The target is a bacterial DUF7662 domain-containing protein.

Target sequence (possibly a single domain): MSKYDPLREWLANAPVHSGEETLSFSQIEILLGFSLPASATHHRAWWANPSSDGYHPYAQSWLVAGWQVDTVDQSQQWVRFRRRKKTQ

Starting nanobody, numbered sequentially along the chain: QVQLVESGGGLVQAGGSLRLSCAASGLSVSNSVLGWFRQAPGKEREFVAAIFTDGSTGYADSVKGRFTISRDNSKNTQYLQMNSLKPEDTAVYYCAAIALLLRSRGPPNEYWGQGTQVTVSS

Modelled complex:
């Protein structure tokens, strides 16, 4: 269980016809109930879609839900997620 | 058409209390995830508190035990009760909402109030 589980659940519950979900960093913080780390604002790698093992619980929130980061804009503080593959 | 209006800010001595209100129109607070943020001069805006549709809450570590977020569905209003105030709590406080029934494509569908100043003197 991860403190990032509310983001995973929000993405998992996205409408099935939605292929993209854009969230501001503030929306994510409201959903999580805590502040994002400074790395989310200052280090693009924080938003990476890791292909290796799972000691990145923040990335597991979107990857396990079947989503990946498509675009991040750290200056305007938003991130766009896109589904990784078509709904079966 | 969504509007959030904060009130209740002001000047208070350290150790004192304030209650902020955020009245909503154009959305239902019962179907929204609600929150408060604050921004002190020269600092980045920071998360303070959130209340979810099921009534569960989350708080920044710096305010836990001192601040309480709540809502009154009959008045379509959320509140932030701030106790044991410290000078470091001085900031403009903003209420925010994610309106779950108004989800749409495009820019994030979050809504913000105009902000209310809280000043805590030593």

All structures and outcomes below are predictions from a structural model, plausible but unverified by experiment.

## Round 1: L100I

L100I, in the binder's CDR3, left predicted affinity about the same and was not kept. Leu100 had only grazed the target's Trp10, and isoleucine made no consistent contact, so there was probably little to lose.

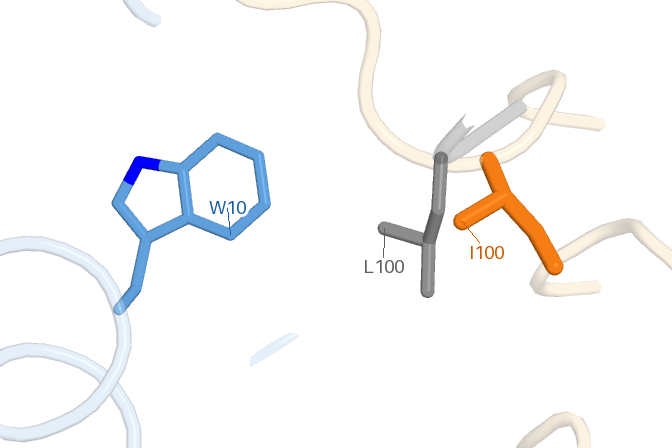
L100I beside the target's Trp10, with the old side chain gray, the new one orange and target residues blue. Only one of the repeated predictions is pictured each time, with dashes for its possible hydrogen bonds; only those that persist from model to model count as bonds in the text.

## Round 2: G58Y

G58Y, in CDR2, was predicted to destabilize the complex greatly and was discarded. Gly58 lay at the edge of contact with the target's loop residue Gly33. With tyrosine there, the binder could not be placed reliably, which suggests little room for a bulky ring.

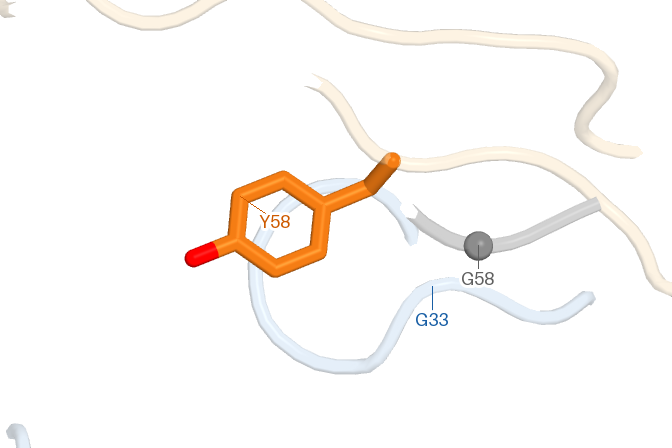
G58Y with the target's Gly33.

## Round 3: R103L

R103L, in CDR3, gave a poorer predicted binder and was dropped. Arg103 had rested against the target's Trp10 and formed a salt bridge with its Glu21. Leucine cannot pair with a carboxylate, a likely reason for the decline, although the variant's binding mode was too uncertain to interpret.

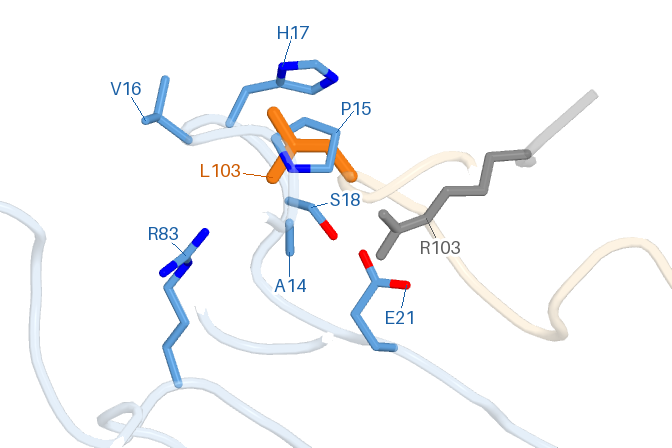
R103L laid onto the earlier design's pose, with target residues including Ala14, Pro15 and Glu21.

## Round 4: Y59S

The CDR2 edit Y59S made no real difference to predicted binding and was not kept. Tyrosine and serine both just brushed the target's Gly33, so the ring seemed to contribute little.

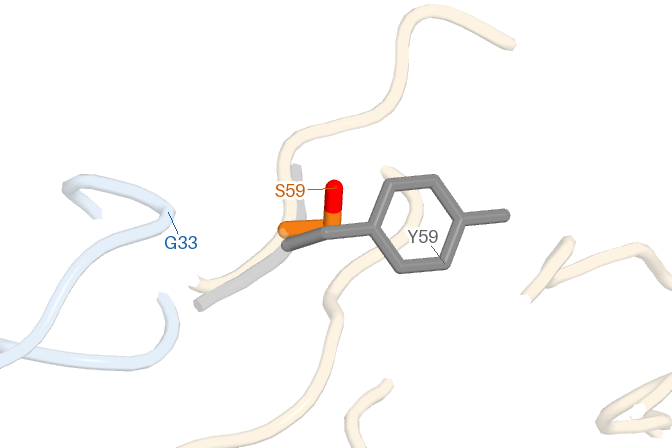
Y59S near the target's Gly33.

## Round 5: F52Q

With F52Q, in CDR2, predicted affinity increased, and this became the best design so far. Phe52 had leaned on the target's Leu31, whereas glutamine hydrogen-bonded to the backbone of the target's Ile30 and Leu31. These residues lie where a helix gives way to a loop. Backbone carbonyls are often left unpaired at such places, so an amide probably suited the spot better than a ring.

Elsewhere, the binder's Arg45 gained a hydrogen bond to the target's Ser26, and its Arg103 added packing against the target's Pro15 and Glu21.

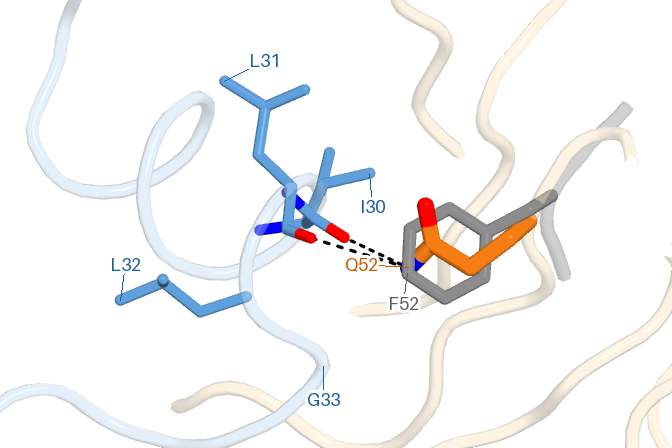
F52Q with the target's Ile30, Leu31, Leu32 and Gly33.

## Round 6: G106Q

Predicted affinity held steady with G106Q, in CDR3, so the edit was left out. The backbone of Gly106 had hydrogen-bonded to the target's Thr22, while glutamine found no lasting partner. That bond appeared dispensable.

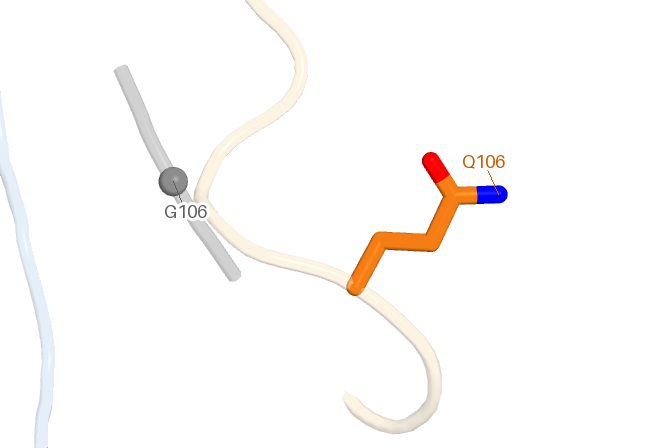
G106Q, with the old binder laid onto the new pose and no target residue close enough to draw.

## Round 7: R103T

R103T was predicted to bind more weakly than the best design so far and was rejected. In that design, Arg103 lay along the target's Trp10, Ala14, Pro15 and Glu21, hydrogen-bonded to the Trp10 backbone and formed the Glu21 salt bridge. Threonine, short and uncharged, kept none of these contacts.

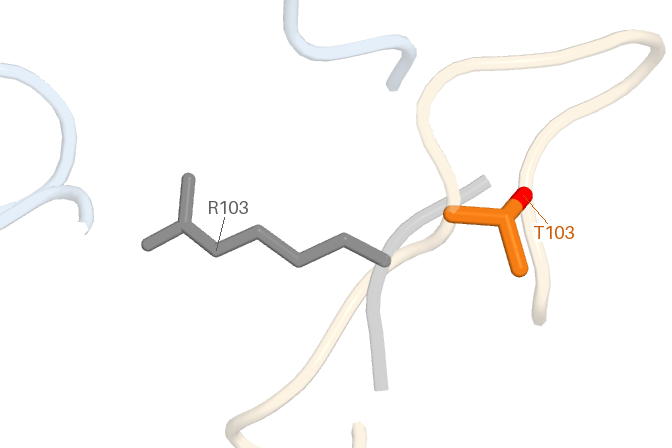
R103T, with the old binder laid onto the new pose and no target residue near enough to show.

## Round 8: R103L

R103L, now made alongside F52Q, was again expected to hurt and was dropped. Leucine touched the target's Pro15 and Ser18, but arginine's salt bridge and backbone hydrogen bond were gone. Together with the threonine result, this suggested that the site needs a long side chain with a positive, hydrogen-bonding tip.

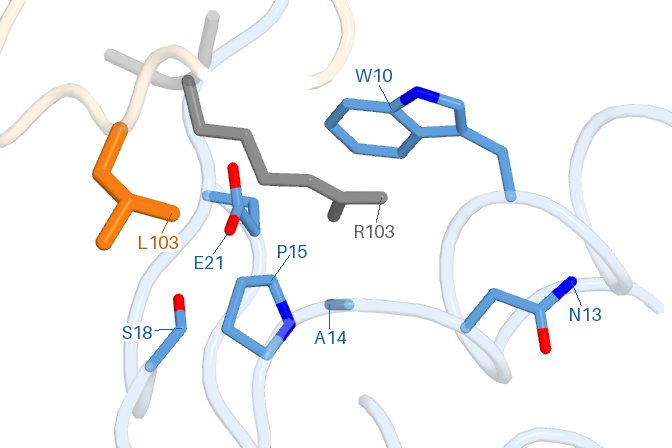
R103L among the target's Trp10, Asn13, Ala14, Pro15, Ser18 and Glu21.

## Round 9: L34H

L34H, in CDR1, was predicted to bind about as well as the best design so far and was not adopted. Histidine, like leucine, had only marginal contact with the target's Ile30, so the change in polarity probably mattered little to the interface.

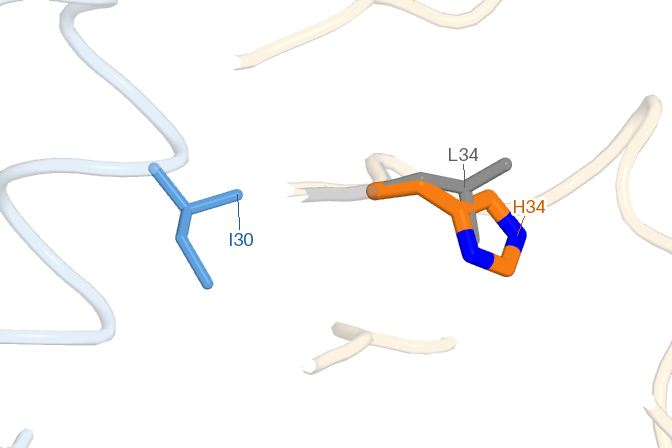
L34H near the target's Ile30.

## Round 10: Q52I

Q52I produced a far poorer predicted binder, and glutamine stayed. Isoleucine only skimmed the target's Ile30, and its side chain could not replace the hydrogen bonds to the Ile30 and Leu31 backbone. In the framework, the binder's Phe37 also lost contact with the target's Glu29. As with phenylalanine, a nonpolar side chain seemed a poor match for exposed backbone.

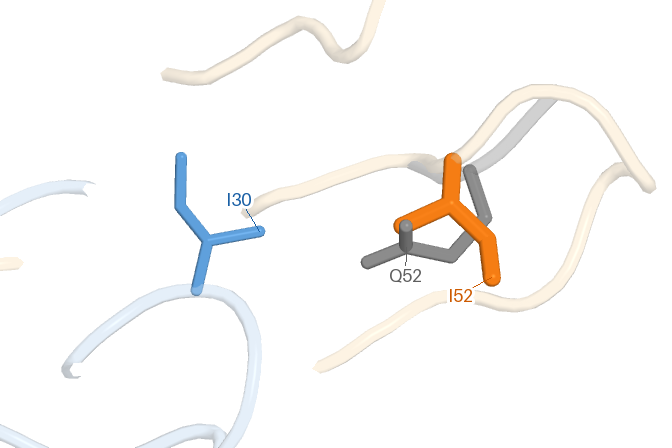
Q52I with the target's Ile30, the old binder laid onto the new pose.

## Round 11: Y59F

Y59F was neutral for predicted affinity and was not carried forward. Where tyrosine had been in faint contact with the target's Gly33, phenylalanine formed a main-chain hydrogen bond with it. Such a bond needs no particular side chain, in keeping with the position's tolerance of serine.

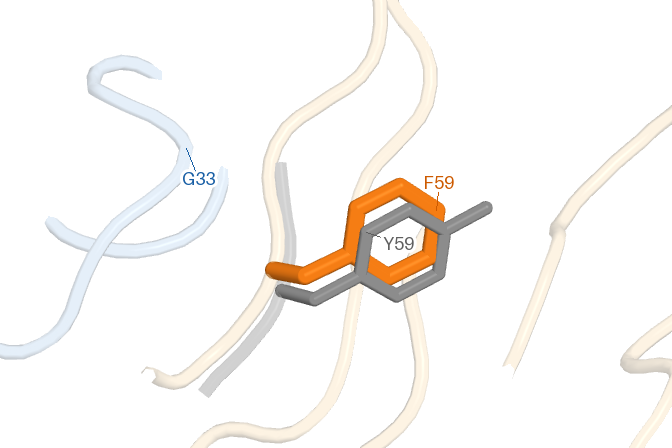
Y59F beside the target's Gly33.

## Round 12: G58M

Predicted affinity decreased with G58M, which was discarded. Glycine had scarcely reached the target's Gly33, while methionine lay against its Leu31, Leu32 and Gly33. However, the binder's Gln52 lost both backbone hydrogen bonds, and its Val33 lost contact with the target's Leu31. The added bulk probably disturbed interactions worth more than the new packing.

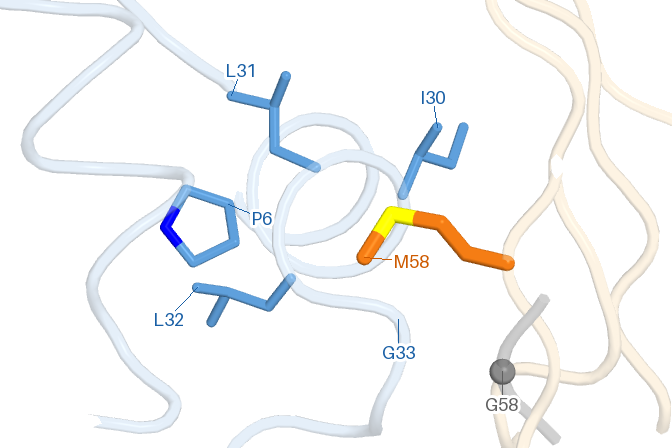
G58M with the target's Pro6 and its stretch from Ile30 to Gly33.

## Round 13: Q52R

Q52R left predicted binding essentially unchanged, so glutamine was retained. Arginine hydrogen-bonded to the backbone of the target's Leu31 and Leu32, one residue along from glutamine's partners. Both side chains can donate hydrogen bonds, unlike phenylalanine and isoleucine, and this seemed to matter more than charge.

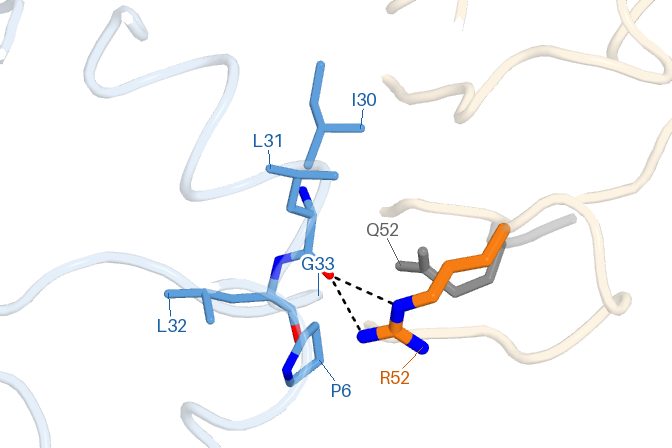
Q52R with the target's Pro6, Ile30, Leu31, Leu32 and Gly33.

## Round 14: G35Y

The CDR1 edit G35Y was expected to hurt badly and was rejected. Gly35 sat just within reach of the target's Ile30, and the tyrosine variant yielded no trustworthy arrangement of the complex. A large ring here probably blocks the close approach of the target's helix.

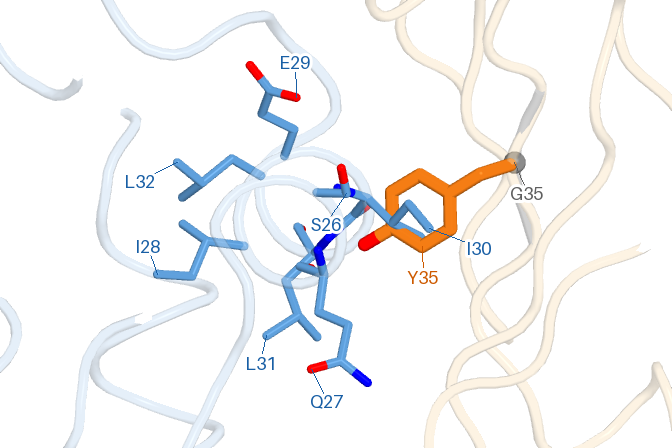
G35Y laid onto the earlier design's pose, with the target's residues from Ser26 to Leu32.

## Round 15: L34M

L34M neither raised nor lowered predicted affinity appreciably and was set aside. Methionine kept the same slight contact with the target's Ile30 that leucine and histidine had made, another sign that this side chain does little at the interface.

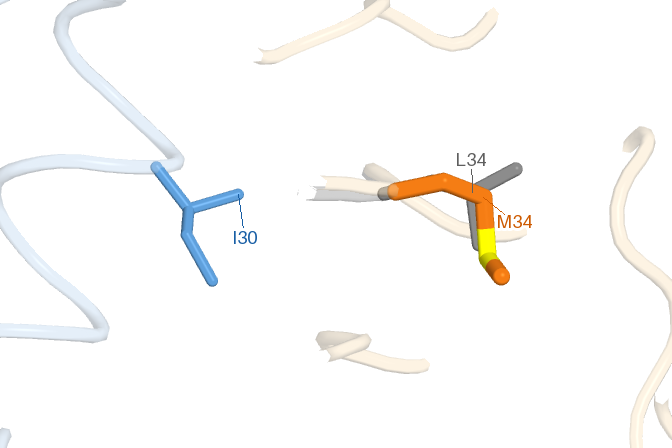
L34M close to the target's Ile30.

## Round 16: G58Y

G58Y, this time in the design carrying F52Q, was predicted to bind far more weakly and was dropped. Replacing the glycine next to the target's Gly33 once more left the binder's placement uncertain. Both tyrosine and methionine had fared worse than glycine, pointing to a lack of space.

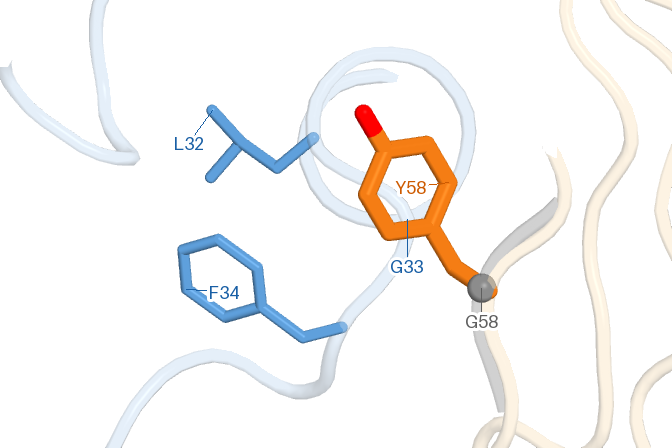
G58Y laid onto the earlier design's pose, with the target's Leu32, Gly33 and Phe34.

## Round 17: I98R

I98R, in CDR3, was predicted to destabilize the complex and was not kept. Ile98 had nestled against Gln27, Ile30 and Leu31 on the target's helix, and arginine held on to Gln27 alone. A charged side chain was probably ill suited to covering the two hydrophobic residues.

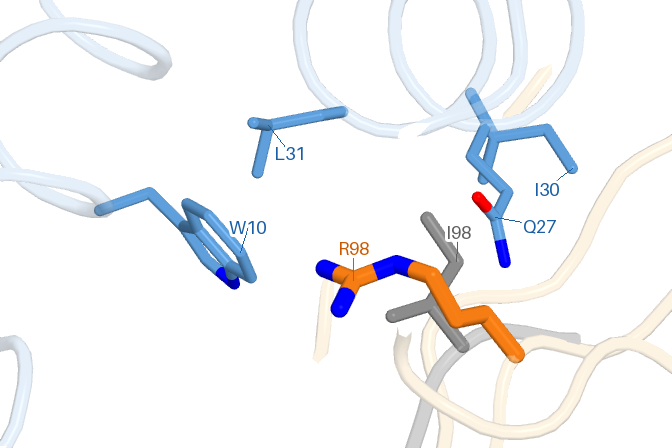
I98R with the target's Trp10, Gln27, Ile30 and Leu31.

## Round 18: V33P

V33P, in CDR1, gave a better predicted binder and joined F52Q in the best design so far. Valine had contacted the target's Ile30 and Leu31, but proline touched only Leu31, so the local contacts do not explain the gain. Proline restricts the backbone and may have favored a useful loop shape.

In CDR3, the binder's Asn109 gained a backbone hydrogen bond to the target's Gln27. The binder's Arg105 formed a salt bridge with the target's Glu20, though it also came near the target's like-charged Arg82.

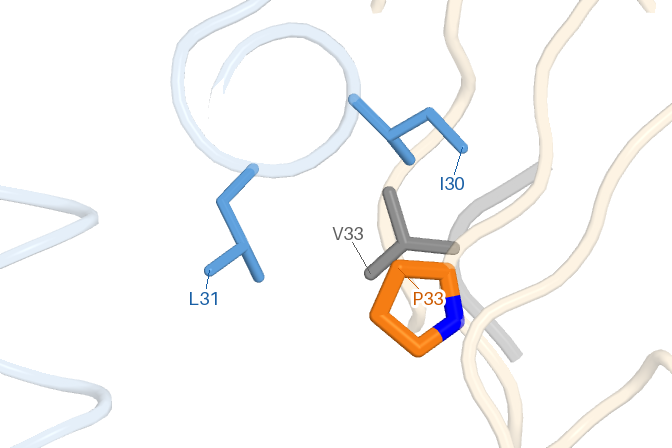
V33P against the target's Ile30 and Leu31.

## Round 19: E110L

E110L, in CDR3, was predicted to bind more tightly and was kept. Glu110 had touched and hydrogen-bonded to the target's Ser24, while leucine settled against Ser26 and Gln27 on the target's helix. Packing there may be worth more than a hydrogen bond from a charged group that must shed water to bind.

The target's Trp10 also gained contacts with the binder's Ile98 and Asn109, and its backbone hydrogen-bonded to the binder's Arg103. Meanwhile, the binder's Arg105 left both its charged neighbors, and its Tyr59 lost a main-chain bond to the target's Gly33.

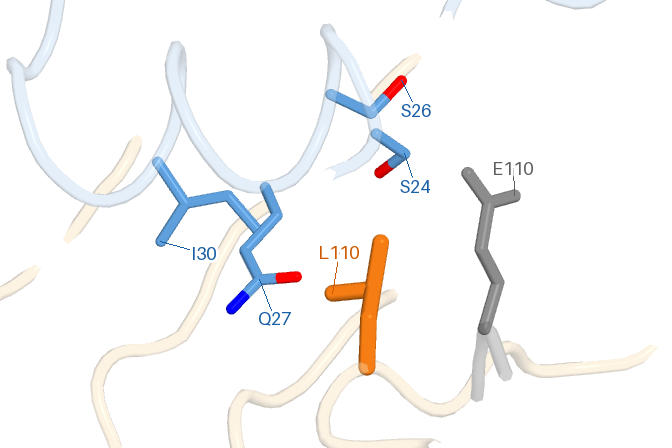
E110L with the target's Ser24, Ser26, Gln27 and Ile30.

## The resulting design

The best design overall carried V33P/F52Q/E110L. It was a far better predicted binder than the starting nanobody, and its interface was modelled with confidence.

Final sequence: QVQLVESGGGLVQAGGSLRLSCAASGLSVSNSPLGWFRQAPGKEREFVAAIQTDGSTGYADSVKGRFTISRDNSKNTQYLQMNSLKPEDTAVYYCAAIALLLRSRGPPNLYWGQGTQVTVSS

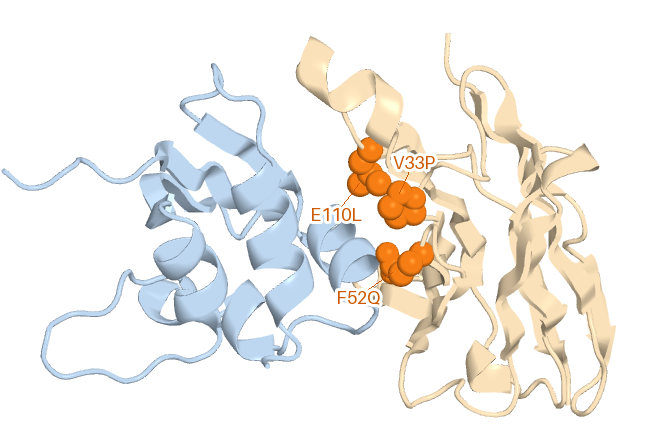
The whole final complex, with the target pale blue, the binder pale orange and the side chains that differ from the start as orange spheres.

## What the predictions favor

The predictions favored a largely hydrophobic surface against the target's helix from Ser26 to Leu31. The binder's Ile98 covered the target's Gln27, Ile30 and Leu31 and reached its Trp10, while leucine at binder position 110 did better than glutamate beside the target's Ser26 and Gln27. The binder's Phe37, Phe47, Ala50 and Trp112 completed the packing against this helix and the following loop, but were never varied.

Two binder positions favored polar side chains. Position 52 did best with a hydrogen-bond donor, glutamine or arginine, for the target's backbone at the end of the helix. Position 103 favored arginine, which paired with the target's Glu21 and lay along its Trp10, Ala14 and Pro15. Proline was preferred to valine at binder position 33, for reasons that remained unclear.

On the binder, the predictions argued against bulk in place of Gly35 or Gly58, nonpolar side chains at 52, arginine at 98, and shorter, uncharged residues at 103. Positions 34, 59, 100 and 106 tolerated the edits tried, with no predicted gain.